# Side-chain changes in a minibinder against a DUF4142 protein

A helix-borne tyrosine stood out among the leucines and methionines of the binding site on the target, a DUF4142 domain-containing protein from Alphaproteobacteria. The starting design, an 83-residue minibinder, met this site mainly through its first and third helices. All structures and binding effects described here, however plausible, were computed rather than measured.

Target sequence: MKHATVAAAFFGAMILLAGCGQGKVEGKDISASSSAKDIGKAYVAELTRIADALETVEDEASARAAAADIRKAADGLKNMEEELGGEISGIKAMQIFGSNYQQLADAQLRMMTALTQLQAEHPELMEIIGEETDRLGQ

Starting binder sequence: NDPNSPEARGKRTYYRLIYKLVKKGVEALYDVLHYLYDESDKLAELTEQGKELKKLFKGKNKDELNFDDAIKLAKFFKEVAAQ

Modelled complex:
Amino acid sequence: MKHATVAAAFFGAMILLAGCGQGKVEGKDISASSSAKDIGKAYVAELTRIADALETVEDEASARAAAADIRKAADGLKNMEEELGGEISGIKAMQIFGSNYQQLADAQLRMMTALTQLQAEHPELMEIIGEETDRLGQ
Amino acid sequence: NDPNSPEARGKRTYYRLIYKLVKKGVEALYDVLHYLYDESDKLAELTEQGKELKKLFKGKNKDELNFDDAIKLAKFFKEVAAQ
């Protein structure tokens, strides 16, 4: 019931934006020589990719397409976490995110909103998406 | 009602995804808030709202932030940019 109404509006907007999820995975470019600022930009880019993908989900086919994009983002996030050596502390977080914490916050809210809407409208599709997050770091 | 329904299974996955995808970014925002409040010449940009938010999290480790805390923190940083 709720699925049909929101799916039509959501689907229409996402079709117009169909070009997301290109081959580049910005987190994969991160190395020991990357600056803190570049790491922050790549991190936000991968979270934005996840948010973009989640916002396209309305049926099983779009969920599987989104899952592929989320898998790419997960690979990038895992690479960055491996290069960072795990924990991000207070001053290190400011070095990494200090010039883009607003974009980080935006990506966080978009992901939370998209997941909340997906659970409300398509709870049966959550497991498809959940399979891809198993690739994210511990 | 039914713990094996698609809604119940989806909800468990939903919270797992929130934890995995959002937690680390929210913890980073938490650390940015404390840095800006304590150390930065940008304190004026975090005046009343930032001070209130830091009071709410006083004594909490970033590991102790719940879902509502995460939303408040992220909304703060997004809204500060809009002001």

Each trial changed the best binder so far, termed the incumbent, and was compared with it.

## Trial 1: Gly10Leu, Phe67Tyr, Ala74Leu and Lys78Glu

Gly10Leu, Phe67Tyr, Ala74Leu and Lys78Glu yielded a binder predicted to grip the target far less firmly. No reliable pose emerged. In helix 3, Lys78 had formed a salt bridge with target Asp106, and Ala74 had rested against target Leu109. Charge repulsion and crowding were plausible causes, but neither was isolated.

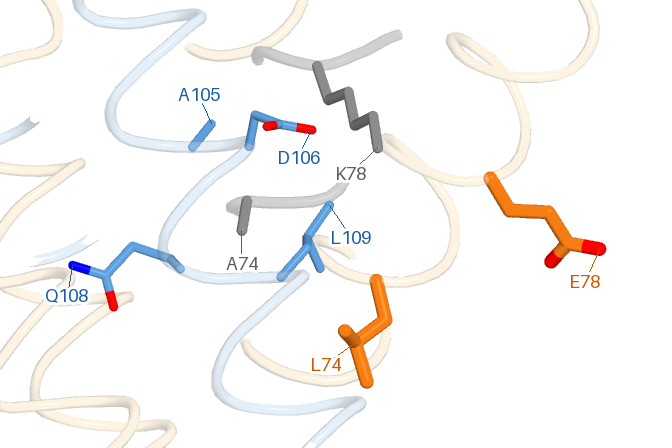
Ala74Leu and Lys78Glu laid onto the earlier pose near target Asp106 and Leu109, with old side chains gray, new ones orange and target residues blue. Here and below, any dashes link polar atoms that lie close in one sampled model; only those that persist from model to model count as bonds in the text.

## Trial 2: Leu17His, Lys62Thr and Lys78Ile

What Leu17His, Lys62Thr and Lys78Ile did was sharply reduce predicted binding, leaving the pose uncertain. Polar histidine replaced a helix 1 leucine that had touched target Leu115 and Thr133. Also removed were the lysines that had bonded to the target's Ile88 backbone and Asp106. Any of these losses could have contributed.

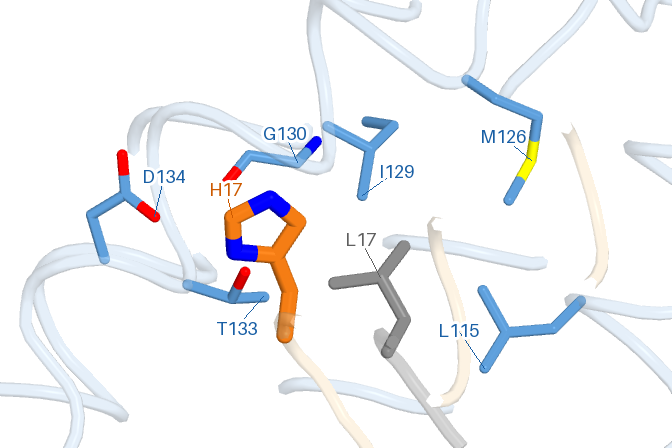
Leu17His laid onto the earlier pose near target Leu115, Met126 and Thr133.

## Trial 3: Ile18Leu, Leu29Glu and Lys75Ile

With Ile18Leu, Leu29Glu and Lys75Ile, computed binding moved steeply downward. Glu29 in helix 1 kept leucine's target neighbors, Tyr101, Leu104 and Ala105, probably placing a charge in unsuitably nonpolar surroundings. However, residue 18 also lost target Met112 and only grazed Leu115, while residue 75 left target Leu109.

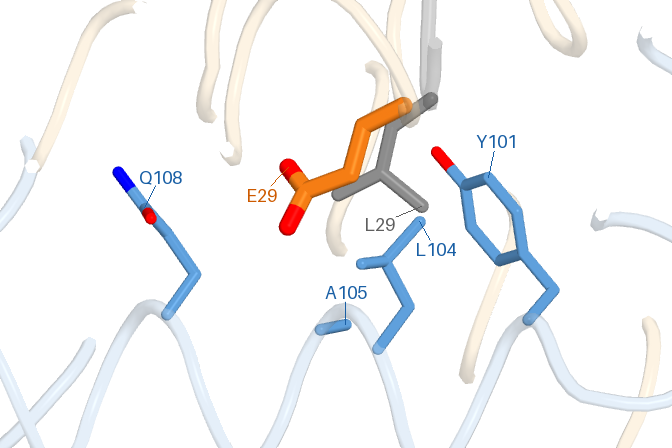
Leu29Glu beside target Tyr101, Leu104, Ala105 and Gln108.

## Trial 4: Leu73Ile

Predicted affinity after Leu73Ile was reduced. Neither side chain at this helix 3 position touched the target consistently, so the contacts offered no explanation. Isoleucine's lower helix propensity may have mattered.

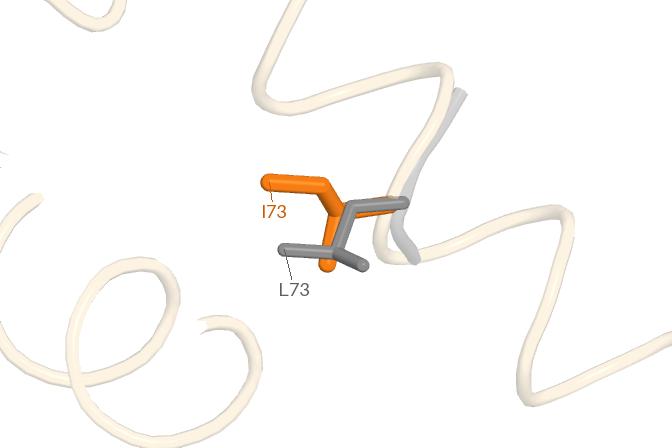
Leu73Ile, with no target residue close enough to draw.

## Trial 5: Phe67Leu

Phe67Leu seemed binding-neutral in the model, and the incumbent stayed. Leucine preserved this helix 3 position's contact with target Met112, suggesting that an aromatic ring was unnecessary. Elsewhere, binder Leu36 lost touch with target Met94.

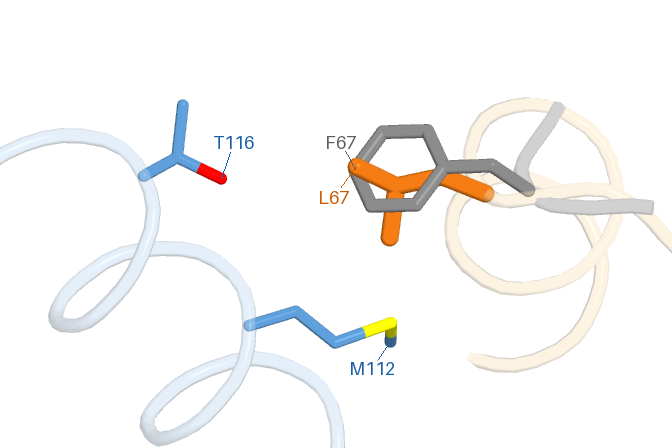
Phe67Leu beside target Met112 and Thr116.

## Trial 6: Arg9Asn, Val22Arg and Val32Trp

Arg9Asn, Val22Arg and Val32Trp gave a binder expected to hold the target far more weakly, with no dependable pose. Along helix 1, Arg9 had paired with target Glu127, Val22 had met target Met112, and Val32 had nestled among target Ala93, Met94 and Tyr101. A lost salt bridge, a buried charge or an oversized ring could each have been responsible.

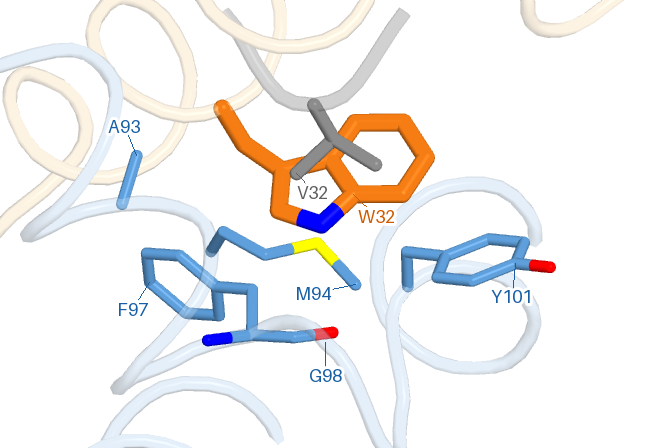
Val32Trp laid onto the earlier pose near target Ala93, Met94, Phe97 and Tyr101.

## Trial 7: Lys75Leu

Lys75Leu essentially left predicted binding as it was and was not retained. Both side chains leaned on target Leu109 from helix 3, so this contact apparently needed no charge. The hydrogen bond from binder Lys62 to the target's Ile88 backbone disappeared without evident cost.

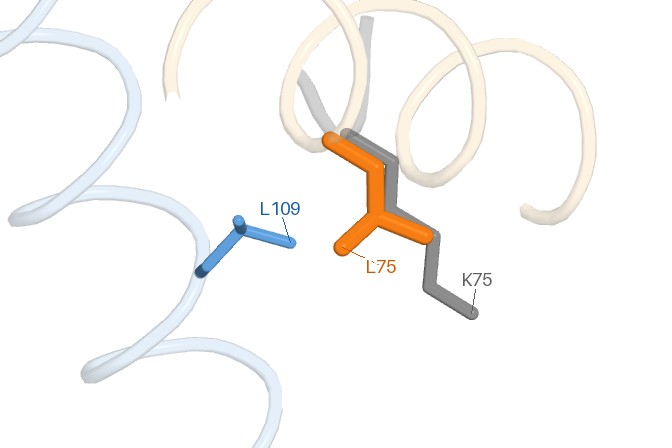
Lys75Leu beside target Leu109.

## Trial 8: Lys24Ile, Gly25Tyr, Ile71Val and Ala74Trp

For Lys24Ile, Gly25Tyr, Ile71Val and Ala74Trp, the direction of modelled binding was sharply downward. The binder could not be placed reliably. Gly25 had skimmed target Tyr43, Leu104 and Gln108, and Ala74 had adjoined target Leu109. Large rings at these positions may have held the helices apart, although the other changes could not be excluded.

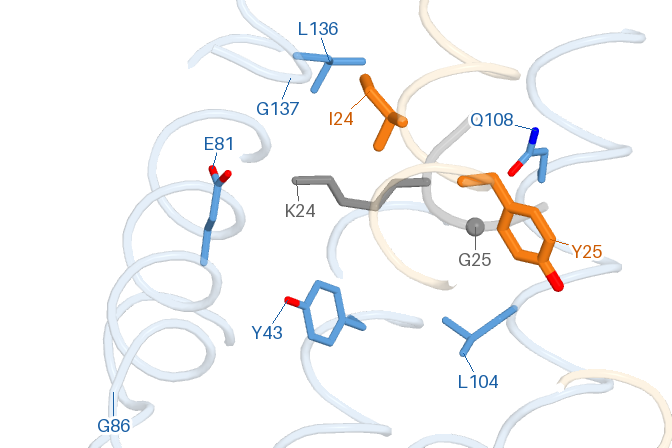
Lys24Ile and Gly25Tyr near target Tyr43, Glu81, Leu104 and Gln108.

## Trial 9: Val22Thr

Predicted affinity after Val22Thr was improved, and this variant became the incumbent. Threonine kept valine's contact with target Met112, added Met111 and made a backbone hydrogen bond with Gln108. The pose shifted, and binder Leu29 gained a backbone hydrogen bond with target Tyr101. A small, partly polar residue may have suited this border between methionines and glutamine, though the benefit could also have come from repositioning.

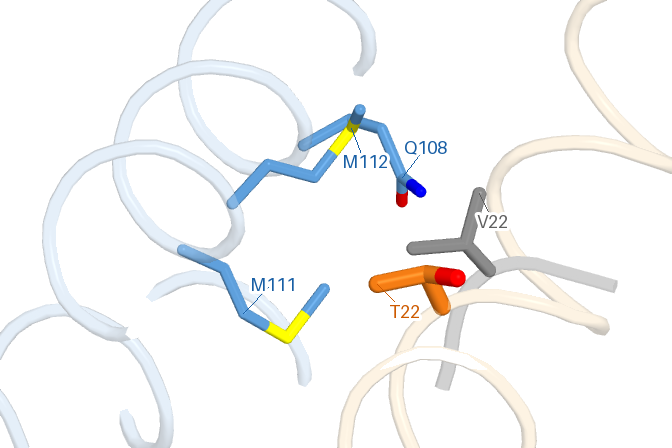
Val22Thr beside target Gln108, Met111 and Met112.

## Trial 10: Gly10Arg, Ile18Met and Leu21Phe

Gly10Arg, Ile18Met and Leu21Phe together helped binding in the model and were carried forward. Where Leu21 had reached target Ile50 and Ile70, phenylalanine also reached Leu54, Met111, Leu115, Ile129 and Thr133, apparently filling a hydrophobic pocket. Arg10 replaced glycine's glancing contacts with packing against target Pro123 and Glu124 and a salt bridge to Glu127. Met18 kept isoleucine's target partners, Met112 and Leu115. The individual contributions were not separated.

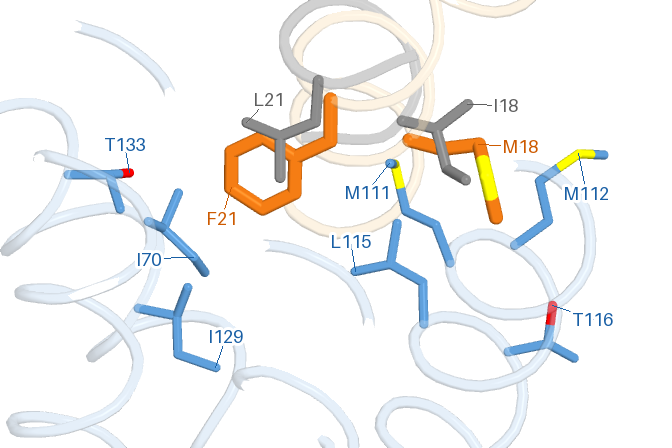
Leu21Phe and Ile18Met among target Ile70, Met111, Met112, Leu115 and Ile129.

## Trial 11: Tyr35Ala

Tyr35Ala produced a binder computed to grip far less firmly than the incumbent. Late in helix 1, tyrosine had covered target Gly90, Ile91 and Met94, whereas alanine reached only Met94. The pose moved, and the distant salt bridge from binder Arg10 to target Glu127 broke, suggesting that the ring had helped seat the whole helix.

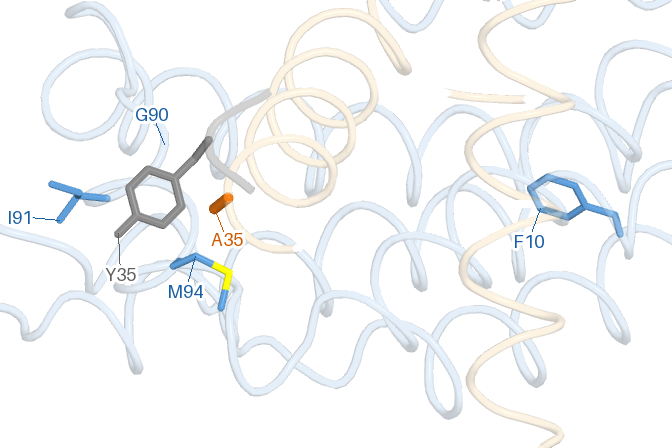
Tyr35Ala beside target Gly90, Ile91 and Met94.

## Trial 12: Gly59Ser

What Gly59Ser did was greatly reduce expected binding. This helix 2 position had no stable target contact before or after, yet the pose shifted and binder Arg9 and Arg10 lost their salt bridges to target Glu127. An indirect effect through the binder's fold was possible but unproven.

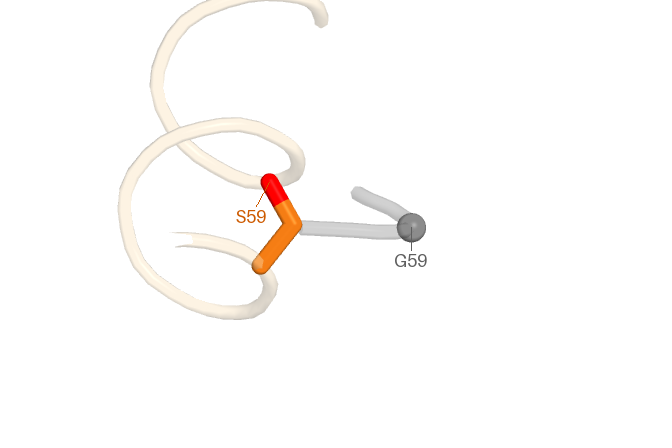
Gly59Ser, with the old binder laid onto the new pose and no target residue close enough to draw.

## Trial 13: Ala28Leu

With Ala28Leu, predicted binding moved in neither direction, and the incumbent stood. Alanine in helix 1 had touched target Phe97, and leucine added Tyr43 and Ile88. Losses elsewhere, including binder Arg10's salt bridge and Phe21's contact with target Met111, may have offset the extra packing.

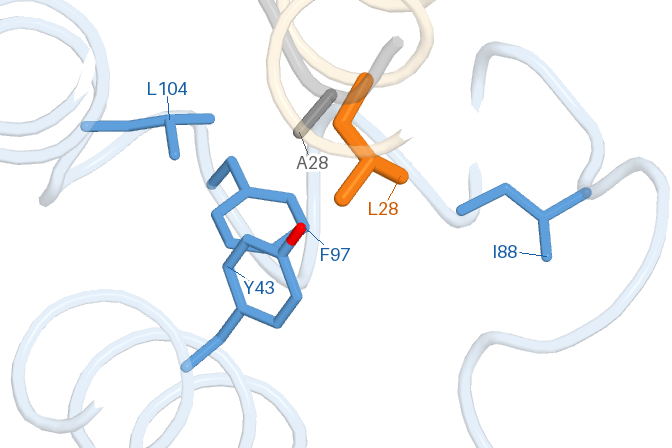
Ala28Leu among target Tyr43, Ile88, Phe97 and Leu104.

## Trial 14: Ala28Tyr

Computed affinity after Ala28Tyr was about unchanged, and the change was not kept. The ring retained target Phe97 and reached Tyr43, Leu84 and Ile88, while binder Arg10 again lost its salt bridge. This pocket seemed to accept bulk without a net reward.

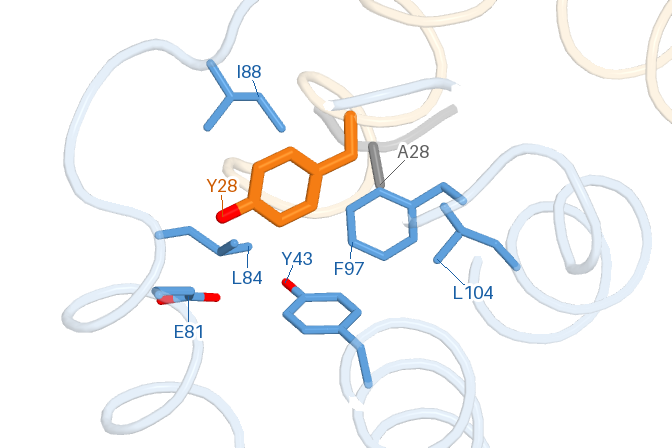
Ala28Tyr among target Tyr43, Leu84, Ile88 and Phe97.

## Trial 15: Met18Ile, Ala28Leu, Phe67Asp and Ile71Lys

Met18Ile, Ala28Leu, Phe67Asp and Ile71Lys jointly helped predicted binding, giving a new incumbent. The restored Ile18 stayed against target Met112 and Leu115, and Leu28 extended from target Phe97 to Tyr43, Ile88 and Leu104. In helix 3, Phe67 had touched target Gln108, Leu109 and Met112, and Ile71 had touched Leu109; their charged replacements made no lasting contact. The pose shifted, and target Glu127 exchanged its salt bridges for a hydrogen bond with binder Thr13. Since Ala28Leu alone had been neutral, the gain presumably required at least one accompanying change.

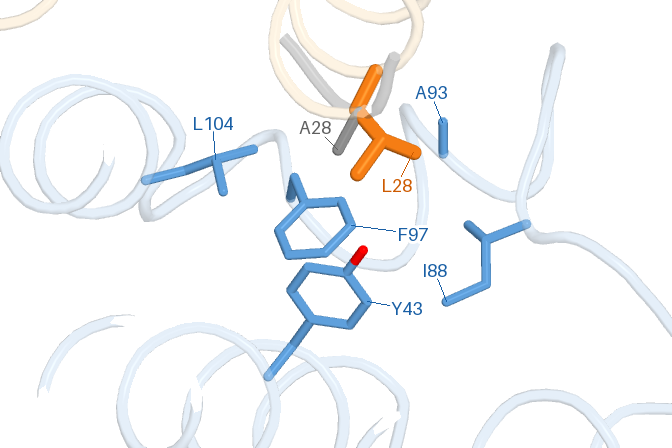
Ala28Leu among target Tyr43, Ile88, Ala93, Phe97 and Leu104.

## Trial 16: Lys11Phe, Lys20Arg and Ala74Glu

Lys11Phe, Lys20Arg and Ala74Glu yielded a binder with a far weaker predicted grip and no trustworthy pose. Lys11 had only brushed target Gln119, and Lys20 target Thr133, Asp134 and Gln138. Ala74 had lain against target Met112, making a carboxylate there a plausible, though not isolated, cause.

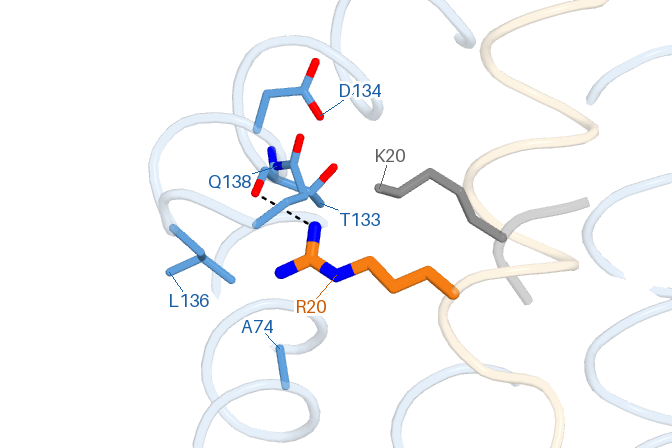
Lys20Arg near target Thr133, Asp134 and Gln138.

## The final design

The overall best design came from trial 15 and carried Gly10Arg, Leu21Phe, Val22Thr, Ala28Leu, Phe67Asp and Ile71Lys. It was predicted to bind far better than the starting design, with a confidently modelled interface.

Final binder sequence: NDPNSPEARRKRTYYRLIYKFTKKGVELLYDVLHYLYDESDKLAELTEQGKELKKLFKGKNKDELNDDDAKKLAKFFKEVAAQ

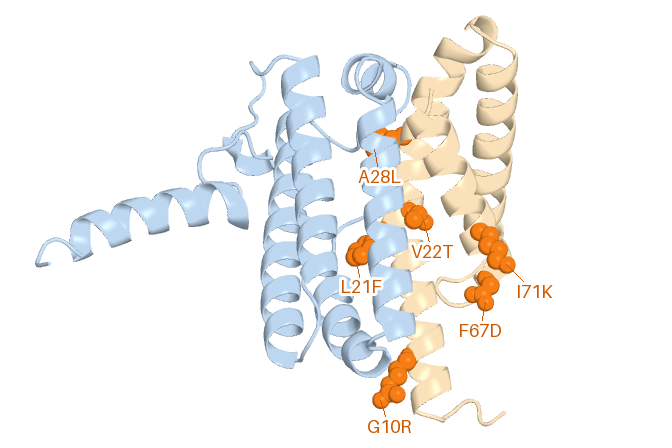
The final complex, with the target pale blue, the binder pale orange and side chains differing from the start as orange spheres.

## What the predictions favored

The predictions favored a long, mostly hydrophobic face on binder helix 1. Tyr14, Leu17 and Ile18 surrounded target Leu115, aromatic Phe21 reached target Ile50 and Leu54, and small Thr22 met target Met112. Aliphatic residues at 28, 29, 32 and 36 covered the patch around target Phe97 and Tyr101, while Tyr35 lay over target Ile91 and Met94. On this face, Thr22 and Tyr35 had the clearest support from single changes.

Polar bonds lined the edges, joining binder Thr13, Arg16 and Lys24 to target Glu127, Asp134 and Glu87, respectively. Helix 3 supplied nonpolar Leu73, Ala74 and Phe77 against target Met112, while positions 67 and 71 tolerated charge in the final pose.

The predictions disfavored alanine at binder position 35, serine at 59 and isoleucine at 73, although the last two positions lacked steady target contacts when tested. Less certainly, because the changes came in groups, they disfavored charge at 22, 29 or 74, histidine at 17, and large side chains at 25, 32 or 74.